A phenylalanine juts from a helix of this Actinomycetes antitoxin, with an arginine nearby and an open strand edge alongside. A 65-residue minibinder covers the site, laying its helix against the aromatic ring and pairing its third strand with that edge. Every structure and outcome here is computed, and none is measured.

Target sequence: MSETVPITEARARFGSLVRRASHARERITITDHGQAAAVLINPQELADLEDALALAQYRARQAEQKTAGVPHDEVRSRLGLDPV

Starting binder: HNIKVEDLPGVIRIYPDKELGLGVIDVPKNPEDDSEAARERRRRIVDTLLEMLEDYVEELEKEAQ

Predicted structure:
């Protein structure tokens, strides 16, 4: 869940917004004159996003090696997967 | 408390001290509007957020006394 709060209201409520973000894994968007100005991101959610990004980057590198115009068995040799 | 500001692709990221219970605060950049006016608006927003963090840290220090 996410909430949108004007920056003037966020200033008045900042302590409560911090506690909500840290407890509820909730992203809080702060706006300035109706435009998104900042996003508060929960520390556990940030750690989870960083882990997911690292895994996605690893899988993307594997896919690139497989699709770089190299035959299937050559890809296995590069990864140390030798049939015999 | 050490508050760090980092200029990243697409955002300016503020790292509060882990004692504040926040992961990060991201101030997005508009890739289609990198004018001086847009940069000044981001700077004002970052300055405001830093003031809010300083006030919040001061409140926490009072509670810890």
């Amino acid at each position: 869940m996410s909430e949108t709060v004007p920056i003037t209201e966020a200033r008045a409520r900042f302590g409560s917004l911090v506690r909500r973000a840290s407890h509820a894994r909730e992203r809080i968007t702060i706006t300035d004159h109706g435009q998104a100005a900042a996003v508060l991101i929960n520390p556990q959610e940030l750690a989870d996003l960083e882990d997911a990004l690292a895994l996605a980057q690893y899988r993307a590198r594997q896919a690139e090696q497989k699709t770089a115009g190299v035959p299937h068995d050559e890809v296995r040799s590069r990864l140390g997967l030798d049939p015999v | 408390h050490n508050i760090k500001v980092e200029d990243l692709p697409g955002v300016i990221r503020i790292y509060p001290d882990k004692e504040l219970g926040l992961g990060v605060i991201d101030v997005p950049k508009n890739p289609e509007d990198d004018s001086e006016a847009a940069r000044e608006r981001r700077r004002r927003i970052v300055d405001t957020l830093l003031e809010m963090l300083e006030d919040y840290v001061e409140e926490l220090e009072k509670e810890a006394q």

Each mutant is made from the best design so far and compared with it. Mutations are carried forward only where stated.

Problem: Binder Asp26, in the third strand, forms a backbone hydrogen bond with target Val39. What does p.Asp26Val do?

Solution: Predicted binding is about the same. Valine keeps the bond, which uses only main-chain atoms, so the acidic group appears dispensable.

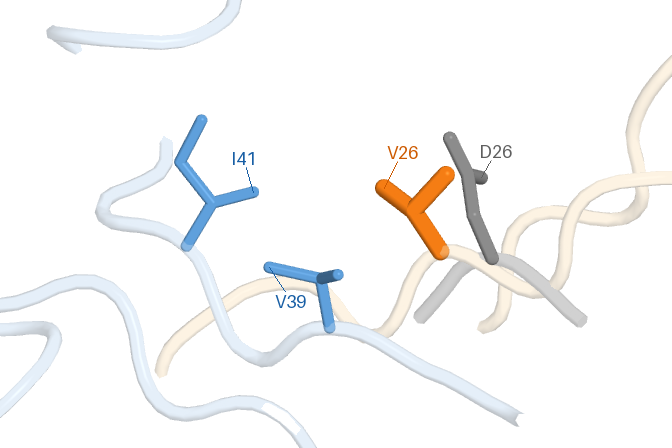
The p.Asp26Val site, with the old side chain gray, the new one orange, and target Val39 and Ile41 blue. These views use one predicted model apiece and draw its polar contacts as dashes; the discussion ignores those that don't recur across predictions.

Problem: Binder Ile25 rests on target Leu40, while Met52, on the binder's helix, touches target Ala10, Arg11 and Phe14. How does p.Ile25Val fare together with p.Met52Asp?

Solution: The modelled interaction barely changes. Valine still reaches Leu40. Aspartate gives up Ala10 but stays against Phe14 and forms a salt bridge with Arg11, which may offset the lost hydrophobic surface.

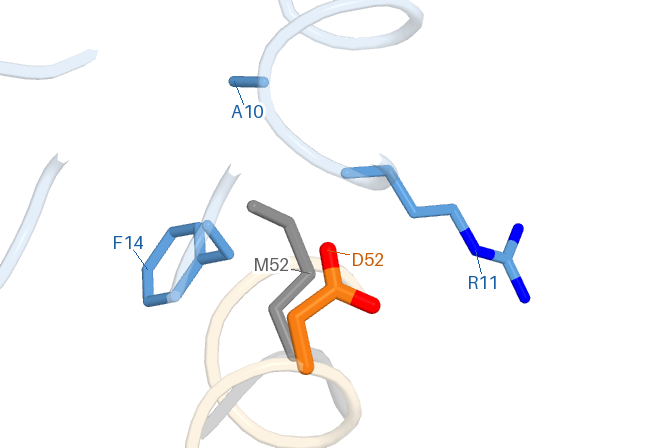
The p.Met52Asp site with target Ala10, Arg11 and Phe14.

Problem: What if p.Ile25Lys replaces the isoleucine lying against target Leu40?

Solution: Predicted binding is far weaker, and the model finds no reliable placement for the binder. Burying a charge among hydrophobic side chains is the likely cost, one that valine avoids.

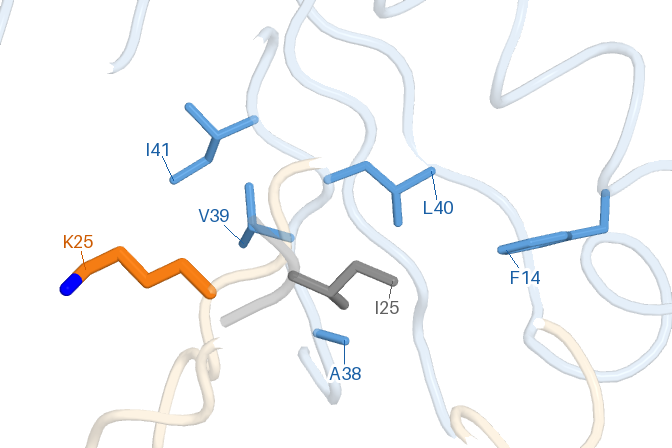
The p.Ile25Lys mutant overlaid on the earlier pose, near target Phe14 and Leu40.

Problem: Back at binder Asp26, the backbone partner of target Val39, what follows from p.Asp26Ile?

Solution: The calculation has no clear preference. Isoleucine preserves the bond and touches target Ile41, but binder Val24 loses its packing there, so the contact may simply have changed hands.

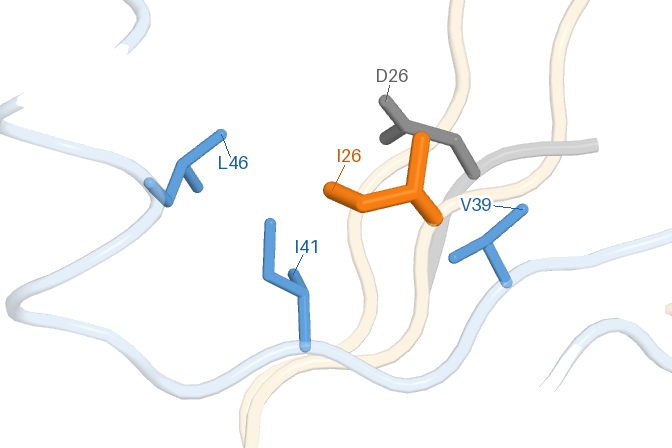
The p.Asp26Ile site with target Val39, Ile41 and Leu46.

Problem: Leu22, in a binder loop, leans on target Val18. What is the effect of p.Leu22Met?

Solution: It is computed to be roughly neutral. The flexible methionine reaches target Phe14 as well as Val18, but the extra contact seems to add little.

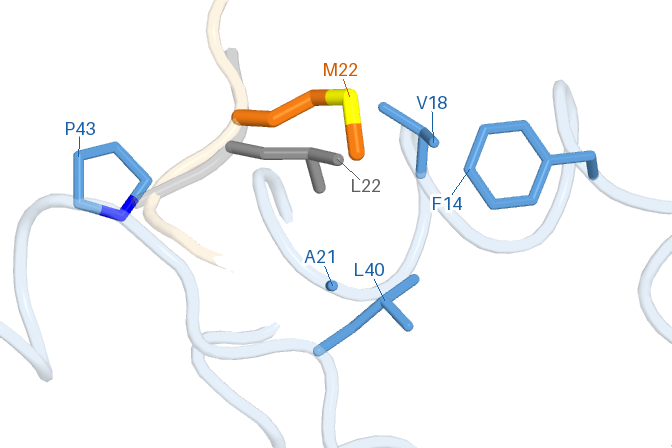
The p.Leu22Met site with target Phe14 and Val18.

Problem: And what if p.Leu22Glu puts an acid in place of that leucine beside target Val18?

Solution: Again, predicted binding holds about level. Glutamate leaves Val18 for target Pro43 and makes a backbone hydrogen bond to target Ser22, while binder Tyr56 bonds to target Arg19. These contacts may compensate for the lost one.

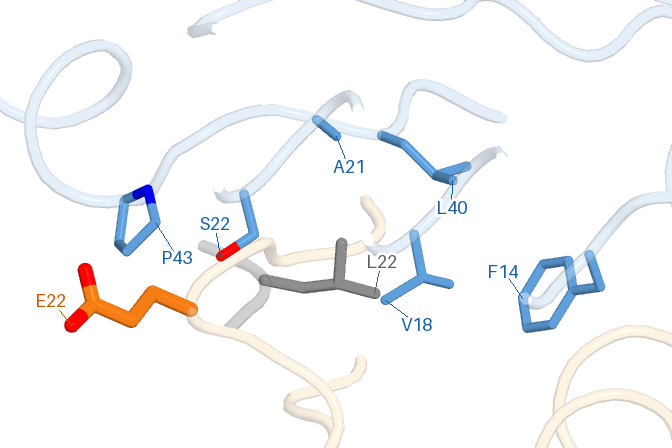
The p.Leu22Glu site with target Val18, Ser22 and Pro43.

Problem: Binder Pro28, in the third strand, only grazes target Ala36, Ala37 and Ala38. What does p.Pro28Arg do?

Solution: The mutant is about as likely to bind, by the model. Arginine, which has the backbone NH that proline lacks, makes a main-chain hydrogen bond with Ala37. An added bond evidently does not guarantee a computed gain.

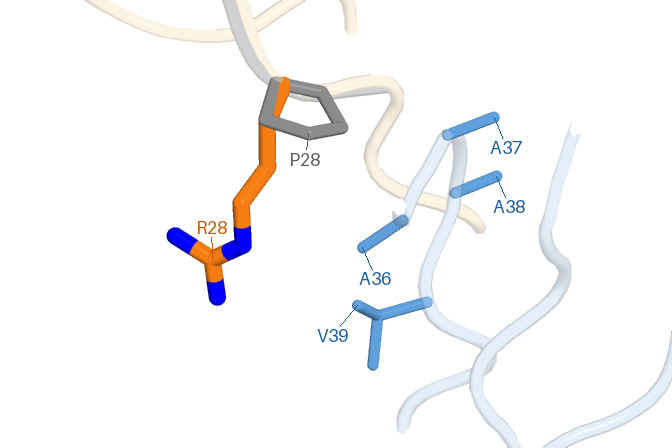
The p.Pro28Arg site with target Ala36 through Val39.

Problem: Binder Arg13, in the second strand, brushes target Leu46, and binder Ile25 sits on target Leu40. What comes of combining p.Arg13Ala and p.Ile25Lys?

Solution: The calculation strongly disfavors the pair and gives no dependable complex. Lysine alone does the same, so it probably accounts for the result, leaving the alanine's effect unknown.

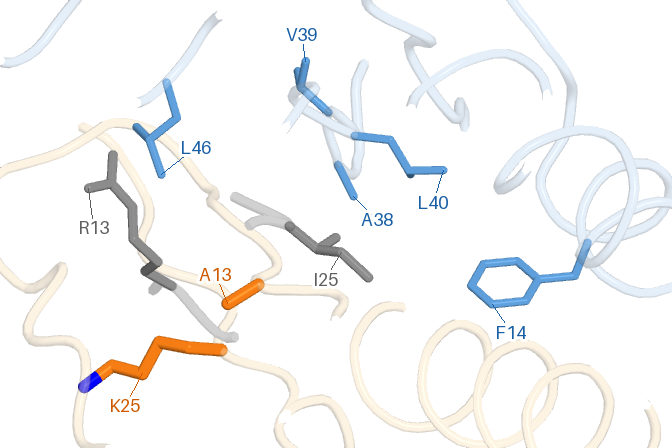
The p.Arg13Ala and p.Ile25Lys mutant overlaid on the earlier pose, near target Phe14, Leu40 and Leu46.

Problem: Binder Val24 pairs backbones with target Ile41 and nestles against both it and target Leu46. Binder Glu51 forms a salt bridge with target Arg11. What about p.Val24Lys with p.Glu51Arg?

Solution: The modelled interaction gets weaker. Lysine keeps Leu46 and bridges to target Glu50 but loses the backbone bond, and the new arginine hardly meets the like-charged Arg11. Either mutation could be responsible.

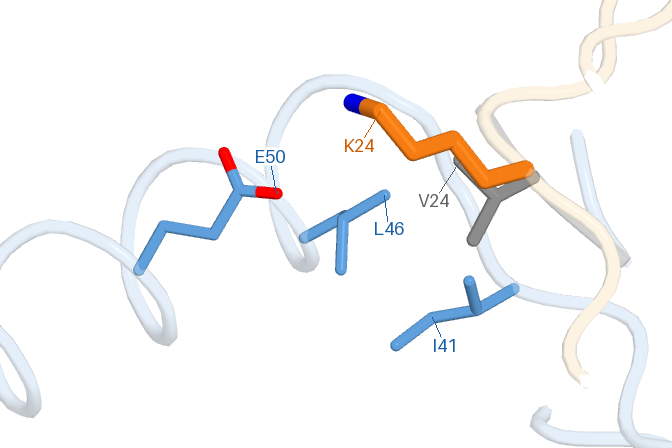
The p.Val24Lys site with target Ile41, Leu46 and Glu50.

Problem: Binder Met52 lies against target Ala10, Arg11 and Phe14. How does p.Met52Lys fare?

Solution: This mutant is far less likely to bind, by the model, and has no trustworthy bound arrangement. Since aspartate is tolerated here, repulsion from Arg11 is a likelier cause than polarity alone.

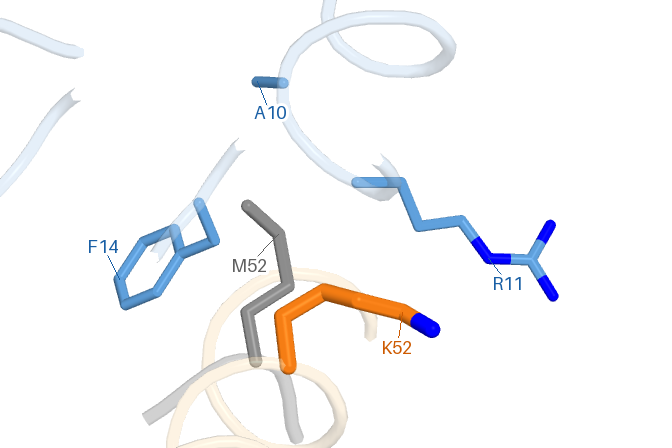
The p.Met52Lys site with target Ala10, Arg11 and Phe14.

Problem: In the binder's loop, Leu20 has no consistent target contact, and Gly23 skims target Ile41, Asn42 and Pro43. What happens with p.Leu20Gly and p.Gly23Ala?

Solution: Predicted binding is stronger, and both mutations are carried forward. Neither new residue makes much contact, but binder Arg13, Val24 and Ile25 now settle against target Leu46, Pro43 and Phe14, respectively, while some packing on target Val18 and Ile41 is lost. Moving the flexible glycine may help seat the strand, though neither mutation can be credited alone.

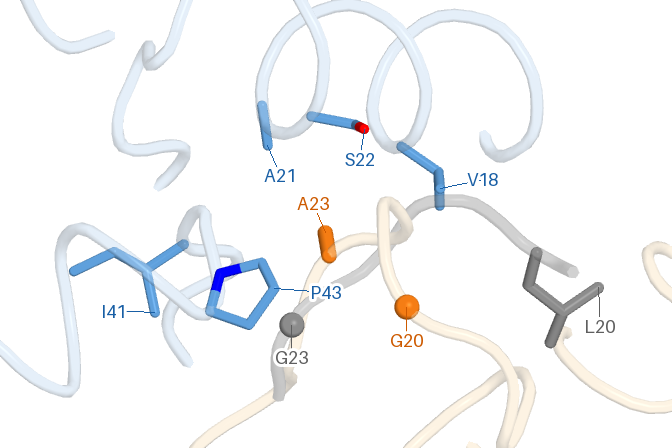
The p.Leu20Gly and p.Gly23Ala sites, with the old binder overlaid on the new pose, near target Val18, Ile41 and Pro43.

Problem: Binder Val24 now touches target Pro43 and Leu46 and still bonds to the backbone of target Ile41. What does p.Val24Arg do?

Solution: It is computed to be unfavorable. Arginine keeps those contacts and adds a salt bridge to target Glu50, but binder Arg13 loses Leu46, among other shifts. As with lysine, a long charged chain may suit this hydrophobic spot less well than compact valine.

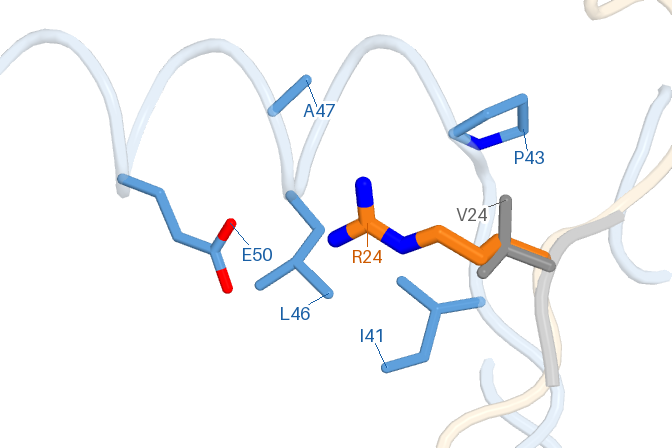
The p.Val24Arg site with target Ile41, Pro43, Leu46 and Glu50.

Problem: Thr48, on the binder's helix, touches target Ile7. What is the effect of p.Thr48Asp?

Solution: The modelled interaction gets stronger, making this the best design so far. Aspartate forms a salt bridge with target Arg11, and binder Met52 trades target Ala10 for Ile7. The gain probably comes from pairing the charge while keeping Ile7 covered.

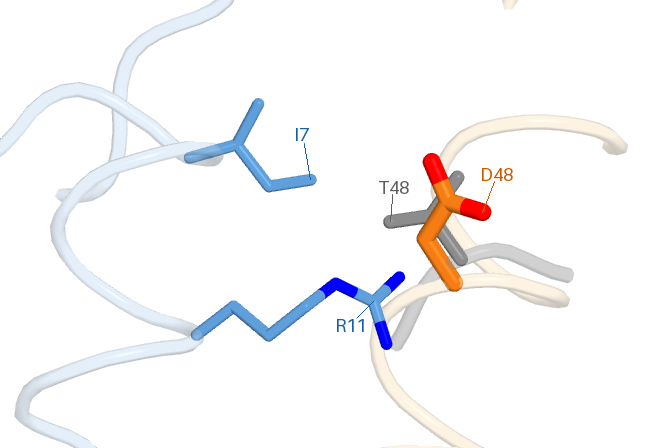
The p.Thr48Asp site with target Ile7 and Arg11.

Problem: Binder Leu22 currently contacts target Val18 and makes a backbone hydrogen bond to target Ser22. How does p.Leu22Asn fare?

Solution: The calculation disfavors it. Asparagine touches and hydrogen-bonds to Ser22 but leaves Val18, and binder Met52 slips off target Ile7. Glutamate also gives up Val18, without penalty in the starting design, so that loss is at most a partial explanation.

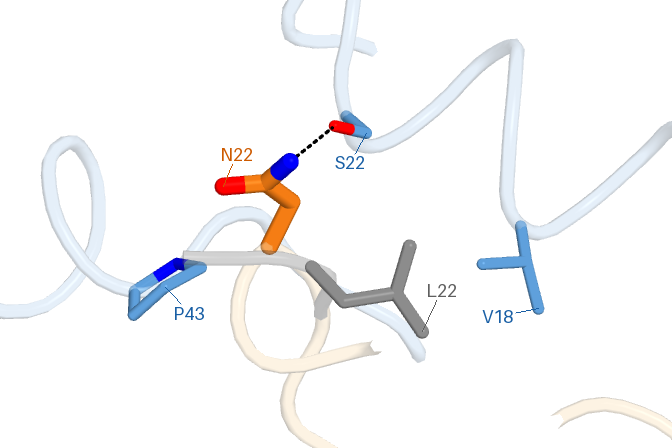
The p.Leu22Asn site with target Val18, Ser22 and Pro43.

Problem: Binder Asp26 still pairs with the backbone of target Val39. What follows from p.Asp26Leu?

Solution: Predicted binding is much weaker. Leucine only skims target Ala37 and Ala38, and the backbone bonds to target Val39 and Ile41 both disappear. Perhaps leucine fits this strand less well than polar aspartate or beta-branched valine and isoleucine, though the latter two were tried in the starting design.

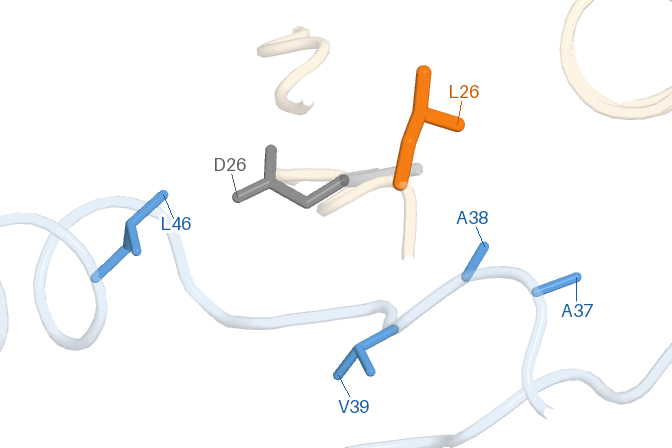
The p.Asp26Leu site with target Ala37, Ala38 and Val39.

Problem: With binder Asp26 bonded to target Val39 and binder Asp48 bridged to target Arg11, what do p.Asp26Tyr and p.Asp48Gln do together?

Solution: They are computed to be highly unfavorable. The binder shifts, the Val39 bond goes, and binder Ala23 replaces Val24 as the backbone partner of target Ile41. Glutamine touches target Ile7 but cannot make the salt bridge. Tyrosine's bulk and the lost charge may both contribute.

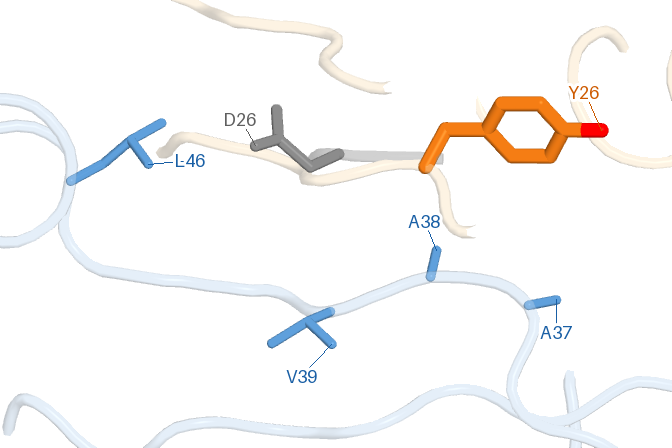
The p.Asp26Tyr site with target Ala37, Ala38 and Val39.

Problem: His1, at the binder's N-terminus, makes no lasting contact with the target. What does p.His1Ser do?

Solution: The calculation favors it, and it joins the best design so far. Serine makes no lasting contact either. Binder Arg41 gains packing against target Asp32, but the contacts offer no clear explanation.

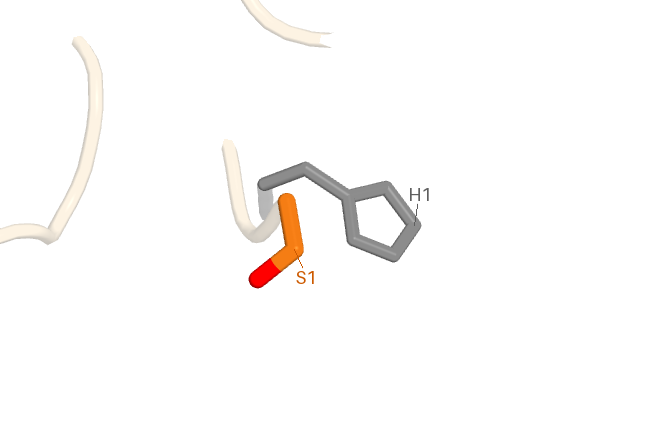
The p.His1Ser site, with no target residue close enough to draw.

Problem: Lys18, in a binder loop, also lacks a steady partner on the target. What about p.Lys18Ala?

Solution: The modelled interaction is essentially unchanged. Alanine finds no partner either, consistent with a position outside the interface.

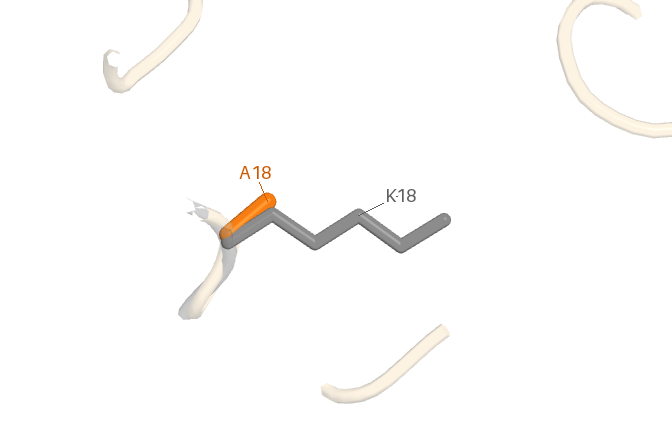
The p.Lys18Ala site, with no target residue within drawing range.

Problem: Binder Pro16, in the second strand, has no regular target contact, while binder Asp26 bonds to target Val39. How does p.Pro16Ile fare with p.Asp26Leu?

Solution: The mutant is much less likely to bind, by the model. Isoleucine stays out of the interface, and leucine again loses the Val39 bond. Given its effect alone, leucine is the probable cause.

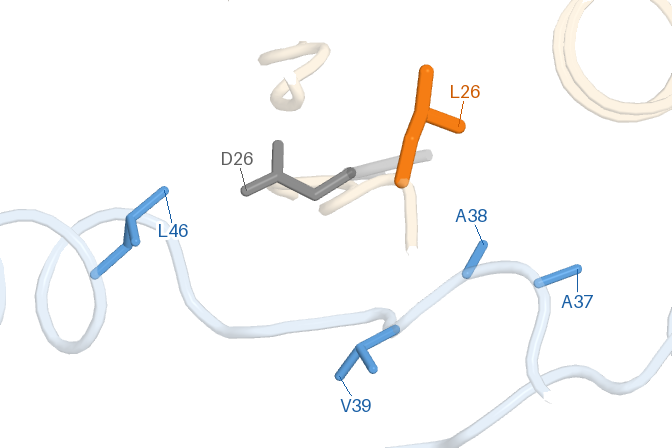
The p.Asp26Leu site with target Ala37, Ala38, Val39 and Leu46.

The best design overall carries p.His1Ser, p.Leu20Gly, p.Gly23Ala and p.Thr48Asp. Its predicted binding is far stronger than that of the starting design, and its interface is modelled with confidence.

Final binder: SNIKVEDLPGVIRIYPDKEGGLAVIDVPKNPEDDSEAARERRRRIVDDLLEMLEDYVEELEKEAQ

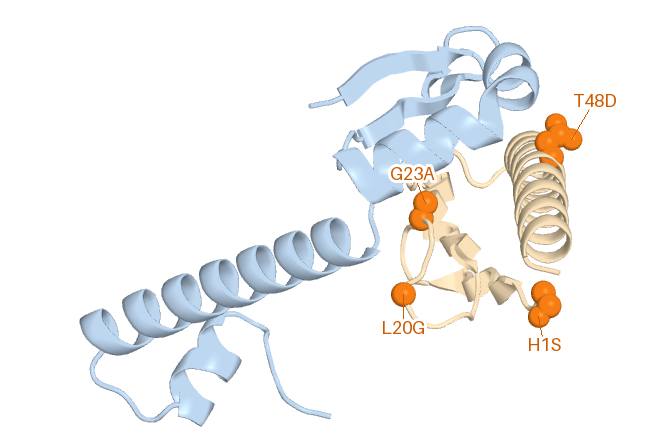
The final complex, with the target pale blue, the binder pale orange, and side chains that differ from the start as orange spheres.

What does this target want from a binder? The predictions favor an intact strand pairing, with binder positions 24 and 26 bonded to the backbones of target Ile41 and Val39. They prefer compact valine at 24 and a hydrophobic isoleucine or valine at 25, against target Leu40. Position 26 takes aspartate or, at least in the starting design, valine or isoleucine. In the preceding binder loop, Gly20 and Ala23 are favored as a pair.

On the binder's helix, the favored design covers target Phe14 with Met52, Leu53 and Tyr56, and target Ile7 with Leu49 and Met52. Opposite charges flank this patch: binder Asp48 and Glu51 meet target Arg11, and binder Arg41 meets target Asp32.

The predictions argue against lysine at binder positions 25 and 52, asparagine at 22, and leucine or possibly tyrosine at 26. They also disfavor a long positive side chain at 24, even when it brings a new salt bridge.